User: The target is a Toprim domain-containing protein from a Hadesarchaea archaeon.

Target sequence: MPKVREEGALGRRTIEGLDAELIEEAREALTEVEEYAAEGVPILVEGKKDREALERLSIRGTILELSRGGRMLNLLESLKYKRVLILTDFDTKGRELASFCCKHLVKLGVEPILEPYQKLRKLRKKFKEVESLVKLRTLLERIEWRGQKTTSWKGVQ

Starting nanobody, numbered sequentially: QVQLQESGGGLVQAGDSLRLSCTTSGSIFRPGTMGWFRQAPGEEREFGASISYLGRTEYADSVKGRFTISRDNAKNTVYLQMNSLKAEDTAVYYCAASRGFGGLREGEPDYWGQGTQVTVSS

In silico complex, binder last:
């Protein structure tokens, strides 16, 4: 039987087919989301599955589901927060929704926080929804175990 | 597992400034809150300053206004700028980190550095 070589990506800084630098940015973004939540900054997500995913990630705080239809503006106008973290899905629809929320929050004098969203969105080919961040956390945990035995991950600092 | 490496300690005169650095190393998740404790000879280790991942700071009263903590998350480094140093600031300074985002004053840090000596002469 012929042997198959599996060395094609070994010289690049990739992990499970993903750019290692983007994975590090995603780790940073999850850390930022966790602290924003701990500080009491509410997180806007699209729906119940997204809220449940964040809860499974042990992100403790206020998670608000964006309603469909006309109730979304009522939600945004009712917010009594100085800052809001926007975490819609990472696909085209989610990006458009994030832009819409950002524009309205600014008009209402509420600071929209988008940096964690923008970092996570760079991995949208594999993680298209907030719900899939549970899988991303699992990937990051595997990298931590492997990284204790390899130097390729350490060079980014 | 987070490993912490301090640098920047030394011998200075009262009134001088000193800047301590602490860098995380190893293939690990980034720590949440980082900070500095200090231990003078014959004394208990005491909280000095901490900074959360997003940059929220906390200081012990004895150093407030003279010390400034900051961090560079891209470099996994926390800094302690110590101005207007006094003889009573003489201590071993320990970098500390937590996996969580709460302050370091009330809980035990998850990780400690080896310590760096700061000596302030009159």
């Amino acid at each position: 039987m012929p042997k198959v070589r599996e060395e094609g990506a070994l010289g690049r800084r990739t992990i499970e087919g993903l750019d290692a630098e983007l994975i590090e940015e995603a780790r940073e973004a999850l850390t930022e989301v966790e602290e924003y939540a701990a500080e009491g900054v509410p997180i806007l997500v699209e729906g119940k599955k997204d809220r449940e995913a964040l809860e499974r990630l042990s992100i403790r705080g206020t998670i608000l589901e964006l309603s469909r239809g006309g109730r979304m503006l009522n939600l945004l106008e009712s917010l009594k927060y100085k800052r809001v973290l926007i975490l819609t899905d990472f696909d085209t629809k989610g990006r458009e929704l994030a832009s819409f929320c950002c524009k309205h929050l600014v008009k209402l004098g509420v600071e929209p926080i988008l940096e964690p969203y923008q970092k996570l969105r760079k991995l949208r080919k594999k993680f298209k929804e907030v719900e899939s961040l549970v899988k991303l956390r699992t990937l990051l945990e595997r990298i931590e175990w492997r990284g204790q035995k390899t130097t390729s991950w350490k060079g980014v600092q | 597992q987070v490993q912490l490496q301090e640098s920047g300690g030394g011998l200075v005169q009262a009134g001088d400034s000193l800047r301590l650095s602490c860098t995380t190393s190893g293939s690990i998740f980034r720590p949440g809150t980082m900070g500095w404790f200090r231990q003078a000879p014959g004394e208990e280790r005491e909280f000095g300053a901490s900074i959360s991942y997003l940059g929220r700071t906390e200081y012990a009263d004895s150093v407030k206004g003279r010390f400034t903590i900051s961090r560079d998350n891209a470099k996994n480094t926390v800094y302690l700028q110590m101005n207007s140093l006094k003889a009573e600031d003489t201590a071993v300074y320990y970098c500390a980190a937590s996996r969580g985002f709460g302050g370091l004053r009330e809980g035990e840090p998850d990780y400690w550095g080896q310590g760096t000596q700061v000596t302030v002469s009159s």

Model: The structures and binding effects described here may be plausible, but all are computed rather than measured.

User: What does replacing the binder's Tyr53 with Lys do?

Model: In CDR2, Tyr53 rests against target Thr31 and Glu32, with a backbone hydrogen bond to Glu35. Predicted binding is improved. The nanobody adopts a different pose, with Lys53 touching Glu32 and forming a salt bridge to Glu28. A positive charge probably suits this acidic helix. This design becomes the reference.

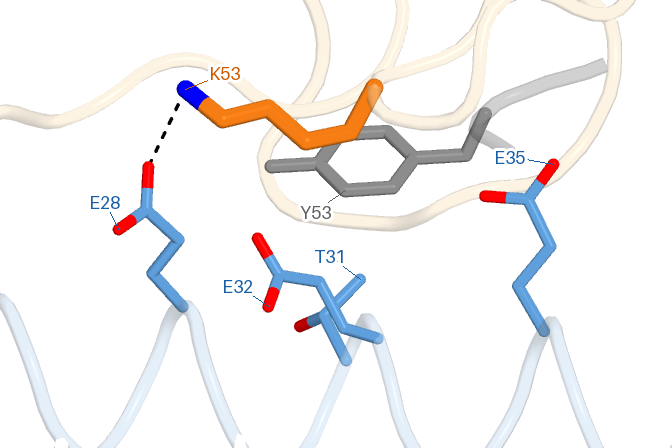
Tyr53 to Lys near Glu28, Thr31, Glu32 and Glu35, with the old side chain gray, the new one orange and target residues blue. These views use one predicted model apiece and draw its polar contacts as dashes; the description keeps to bonds found in a majority of the models.

User: What about Arg56 to Gly?

Model: This CDR2 arginine forms salt bridges with target Glu35 and Glu39. The replacement scores far below the reference and yields no reliable pose. Glycine removes both charge pairs and may loosen the loop, so Arg56 stays.

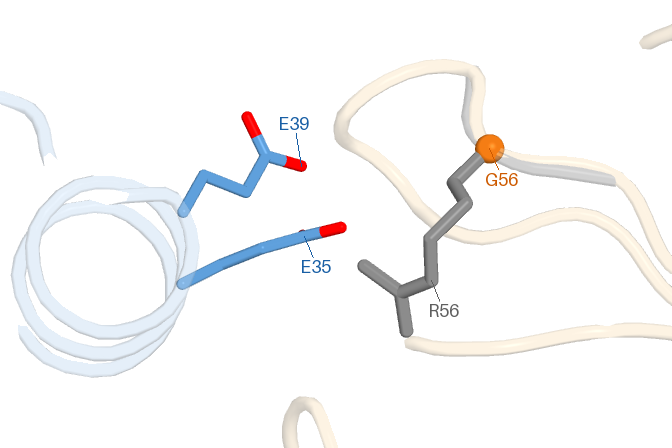
Arg56 to Gly, overlaid on the earlier pose, near Glu35 and Glu39.

User: And Phe29 to Tyr?

Model: Phe29, in CDR1, only grazes target Glu24 and Arg27. Predicted binding is greatly reduced, and the binder has no trustworthy placement. Such faint contacts do not explain why an added hydroxyl costs so much.

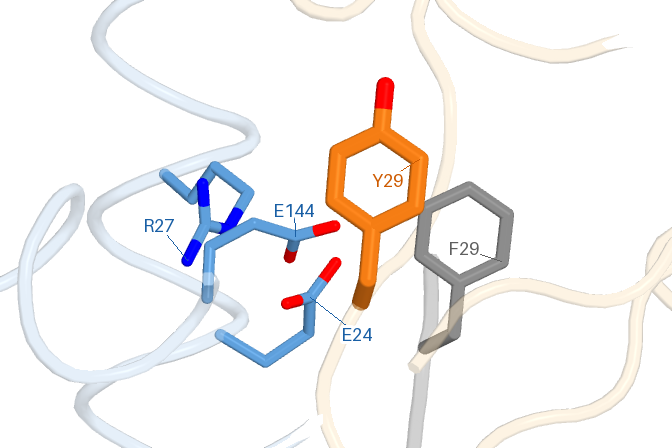
Phe29 to Tyr near Glu24, Arg27 and Glu144.

User: How does Ile28 to Arg fare?

Model: Ile28 of CDR1 nestles against target Ala20, Glu21, Glu24 and Trp145. The calculation strongly disfavors arginine and finds no dependable pose. Despite the glutamates nearby, this spot seems to need compact, nonpolar packing.

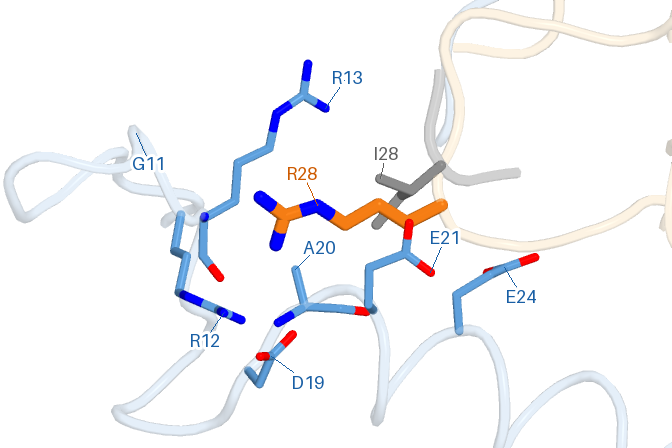
Ile28 to Arg, overlaid on the earlier pose, near Arg13, Ala20, Glu21 and Glu24.

User: What happens with Phe29 to Arg?

Model: The reference still has phenylalanine here, brushing target Glu24 and Arg27. Arginine is computed to be highly unfavorable, leaving the pose uncertain. As with tyrosine, a more polar side chain may disturb the shape of CDR1.

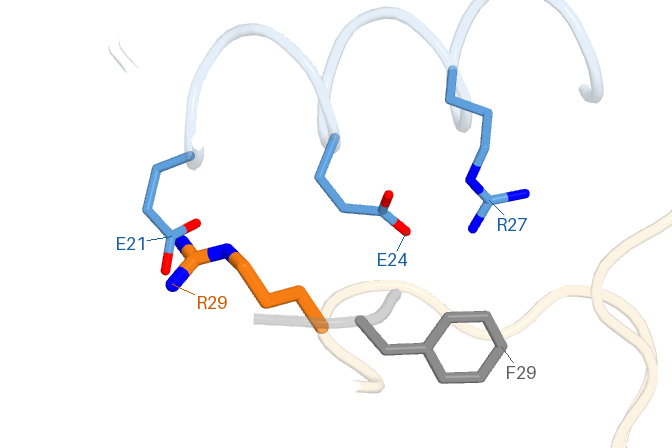
Phe29 to Arg, overlaid on the earlier pose, near Glu21, Glu24 and Arg27.

User: And Arg30 to Tyr?

Model: Arg30, also in CDR1, forms salt bridges with target Glu25 and Glu28, lies against Glu24, and makes backbone hydrogen bonds to Glu24 and Arg27. Predicted binding is sharply reduced, with no credible pose. Neutral tyrosine cannot replace the charge pairs, which probably anchor this loop.

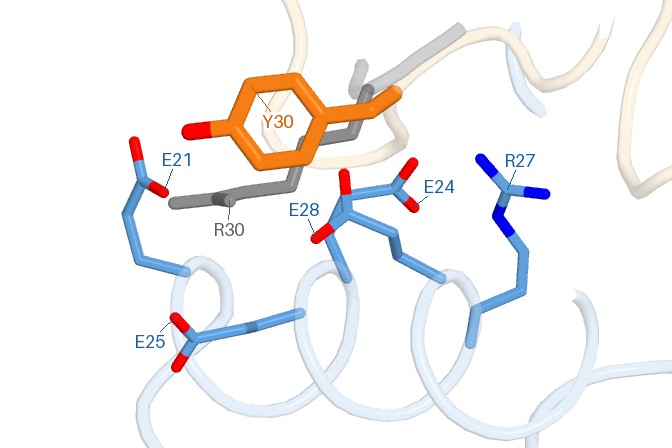
Arg30 to Tyr, overlaid on the earlier pose, near Glu24, Glu25, Arg27 and Glu28.

User: What does Leu54 to Lys do?

Model: Leu54 in CDR2 leans on target Glu35 and Tyr36. Lysine scores far below the reference, and no clear binding arrangement emerges. Covering the tyrosine ring with a nonpolar group may matter more than adding charge.

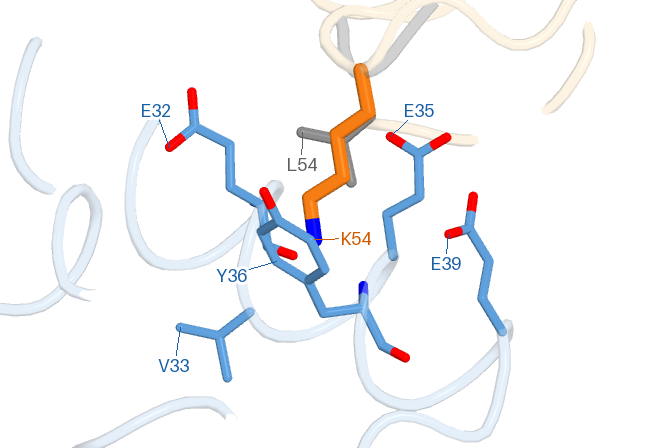
Leu54 to Lys, overlaid on the earlier pose, near Glu32, Glu35, Tyr36 and Glu39.

User: What about Phe29 to Ala?

Model: Phe29 has just its light contact with target Glu24 and Arg27. Alanine is heavily disfavored by the calculation, with no settled pose. Since small, aromatic and charged replacements all fare poorly, phenylalanine may support the loop itself, though the contacts cannot establish that.

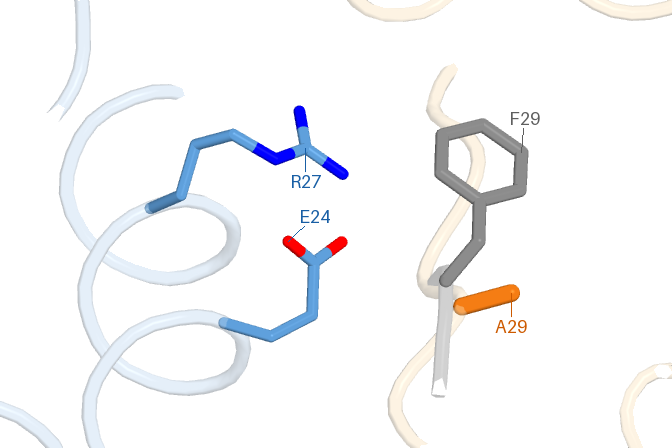
Phe29 to Ala, overlaid on the earlier pose, near Glu24 and Arg27.

User: How about Ser52 to Arg?

Model: Ser52, in CDR2, hydrogen-bonds to target Glu35. The replacement is computed to be favorable. Arg52 lies against Glu35, although no salt bridge appears. Binder Phe37 now meets target Trp153, Leu54 reaches Glu32, and Lys53 gains a backbone hydrogen bond to Glu35, while Arg30 loses its hold on Glu24 and Arg27. The benefit may come from this broader readjustment. The reference now carries Lys53 and Arg52.

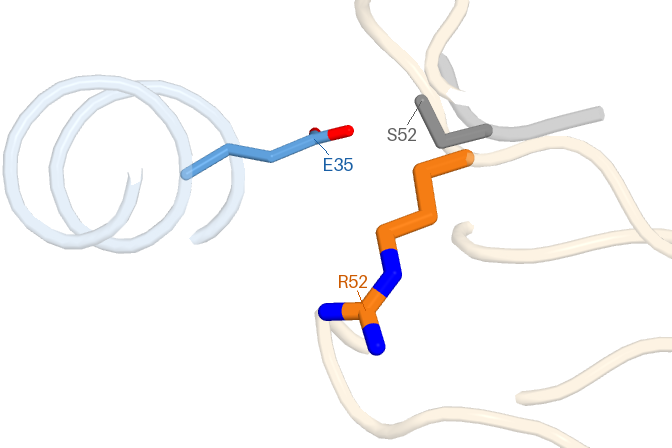
Ser52 to Arg beside Glu35.

User: What does Phe29 to Arg do in this reference?

Model: Here Phe29 sits against target Trp145. Predicted binding is again greatly reduced, and the pose is unreliable. Losing the aromatic contact may contribute, but arginine was also disfavored before that contact existed, so a role in shaping the loop remains plausible.

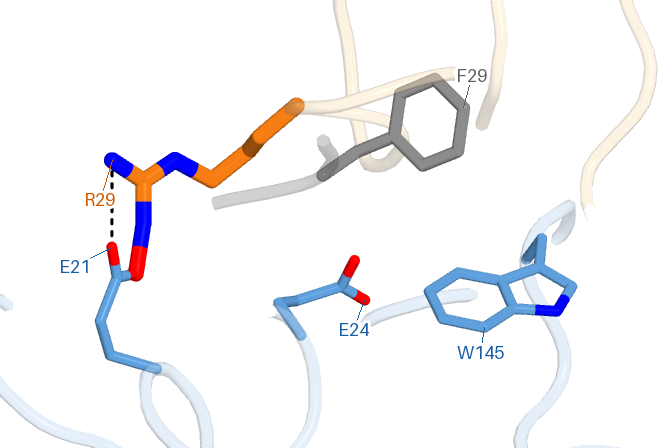
Phe29 to Arg near Glu21, Glu24 and Trp145.

User: And Asp110 to Trp?

Model: Asp110, in CDR3, scarcely reaches target Lys149. Tryptophan scores above the reference. It settles against target Val156, and the pose shifts. Binder Arg99 and Phe101 gain contacts with Arg27, and Phe101 trades Glu35 and Ala38 for Leu30, while binder Glu108 loses its hydrogen bond to Ser152. Added nonpolar packing and a reseated CDR3 probably both help. Trp110 joins the reference.

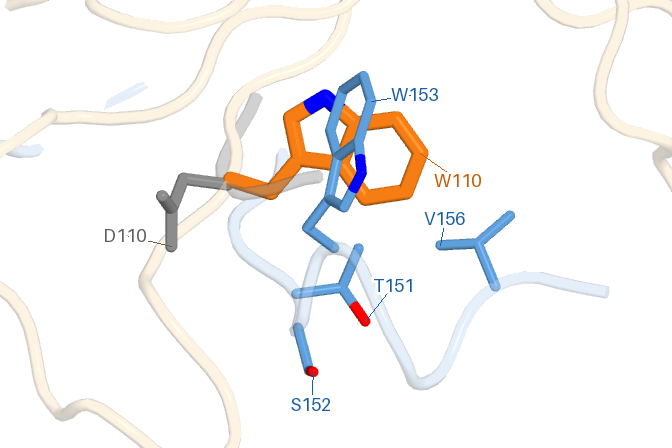
Asp110 to Trp near Thr151, Ser152, Trp153 and Val156.

User: What comes of Phe101 to Tyr?

Model: This CDR3 ring is surrounded by target Leu30, Thr31, Glu34, Leu57, Ile59 and Arg137, with backbone hydrogen bonds to Arg27 and Thr31. Predicted binding is essentially unchanged. Tyrosine adds a hydrogen bond to Leu57's backbone but loses Glu34 and Ile59, and binder Val2 and Tyr111 lose hydrogen bonds to the target. Gains and losses seem to cancel, and Phe101 stays.

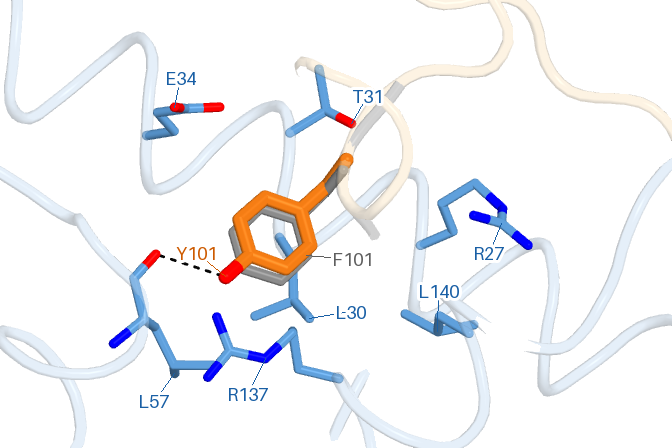
Phe101 to Tyr among Arg27, Leu30, Thr31, Glu34, Leu57 and Arg137.

User: And Thr33 to Ala?

Model: Thr33 in CDR1 has no persistent contact with the target. The replacement is computed to be very unfavorable. Alanine makes no lasting contact either, but the pose shifts: binder Arg99 leaves target Arg27, and Phe101 loses both backbone hydrogen bonds. Threonine may help position CDR3 from within the nanobody.

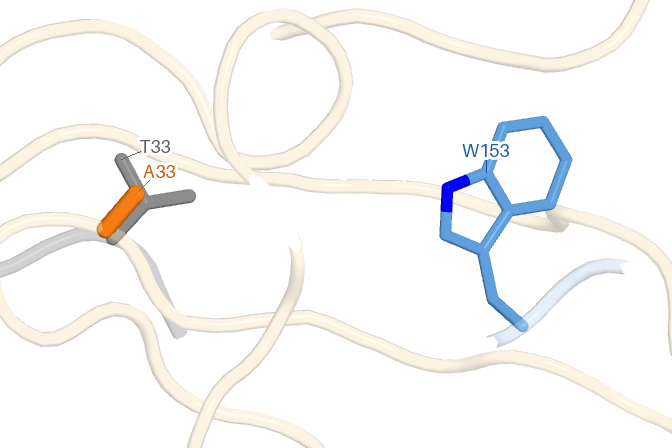
Thr33 to Ala, shown with Trp153.

User: What about Ile28 to Glu?

Model: Ile28 still contacts target Ala20, Glu21, Glu24 and Trp145. Glutamate scores far below the reference. It gains a salt bridge to target Arg13, and binder Phe47 meets Trp153. However, residue 28 loses Trp145, Val2 loses its backbone pairing with Arg146, and Arg30 loses its salt bridge to Glu25. With both charges disfavored here, nonpolar packing looks like the requirement.

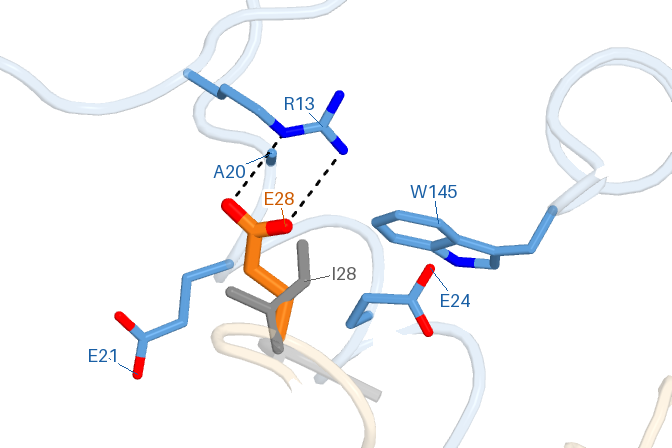
Ile28 to Glu near Arg13, Ala20, Glu21, Glu24 and Trp145.

User: How does Gly102 to Arg fare?

Model: Gly102, in CDR3, skims target Arg27, Leu140 and Glu141. The calculation shows no real preference. Arginine finds no stable partner on the target, which probably explains why it adds nothing. The reference keeps glycine.

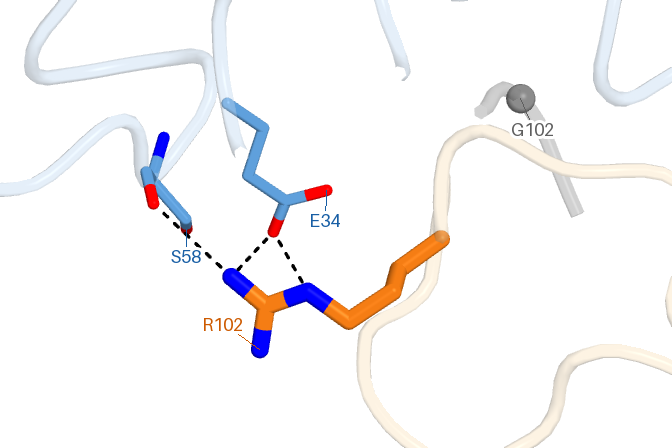
Gly102 to Arg near Glu34 and Ser58, with the old binder overlaid on the new pose.

User: And Tyr111 to Trp?

Model: Tyr111 of CDR3 lies against target Trp145 and Gly147 and hydrogen-bonds to Trp145's backbone. Predicted binding is greatly reduced. The pose shifts, leaving Trp111 only a faint contact with Gln148. Binder Arg45 reaches Trp153 and Trp110 reaches Glu144, but Val2, Arg99 and Phe101 all lose contacts. The larger ring, lacking tyrosine's hydroxyl, probably fits this target loop poorly.

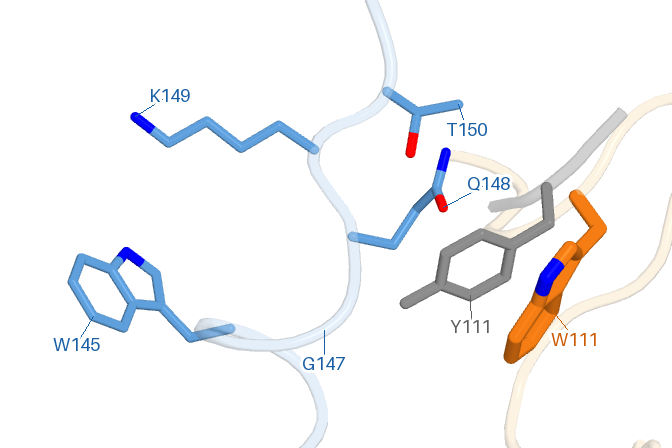
Tyr111 to Trp near Trp145, Gly147, Gln148 and Lys149.

User: Which design is best overall, and what does this target want?

Model: The best combines Tyr53 to Lys, Ser52 to Arg and Asp110 to Trp. Its predicted binding is greatly improved over the start, and its modelled interface is confident.

Final sequence: QVQLQESGGGLVQAGDSLRLSCTTSGSIFRPGTMGWFRQAPGEEREFGASIRKLGRTEYADSVKGRFTISRDNAKNTVYLQMNSLKAEDTAVYYCAASRGFGGLREGEPWYWGQGTQVTVSS

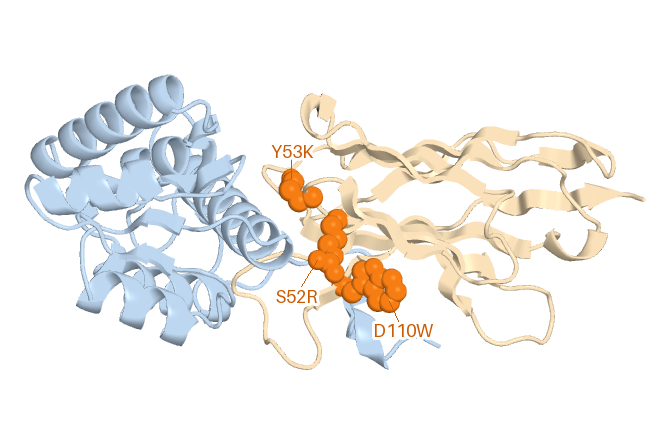
The final complex, with the target pale blue, the binder pale orange and side chains that differ from the start as orange spheres.

Along the target's acidic helix, the predictions favor positive side chains: Arg30 and Lys53 pairing with the Glu25 and Glu28 patch, and Arg52 beside Glu35. Arg56 is also worth keeping.

They favor nonpolar side chains at binder Ile28 and Phe29 against target Trp145, at Leu54 against Tyr36, and at Trp110 against Val156, where framework Phe37 and Trp112 also pack. Position 101 accepts Phe or Tyr beside target Leu30 and Leu57. Tyr111 supplies a ring and a hydrogen bond at Trp145, while Val2 and Arg99 bond to nearby target backbone.

The predictions argue against charge at binder positions 28, 29 and 54, even with glutamates close by, and against removing it at 30 or 56. They also disfavor enlarging Tyr111 or trimming Phe29 or Thr33, so a residue with little target contact is not necessarily free to change.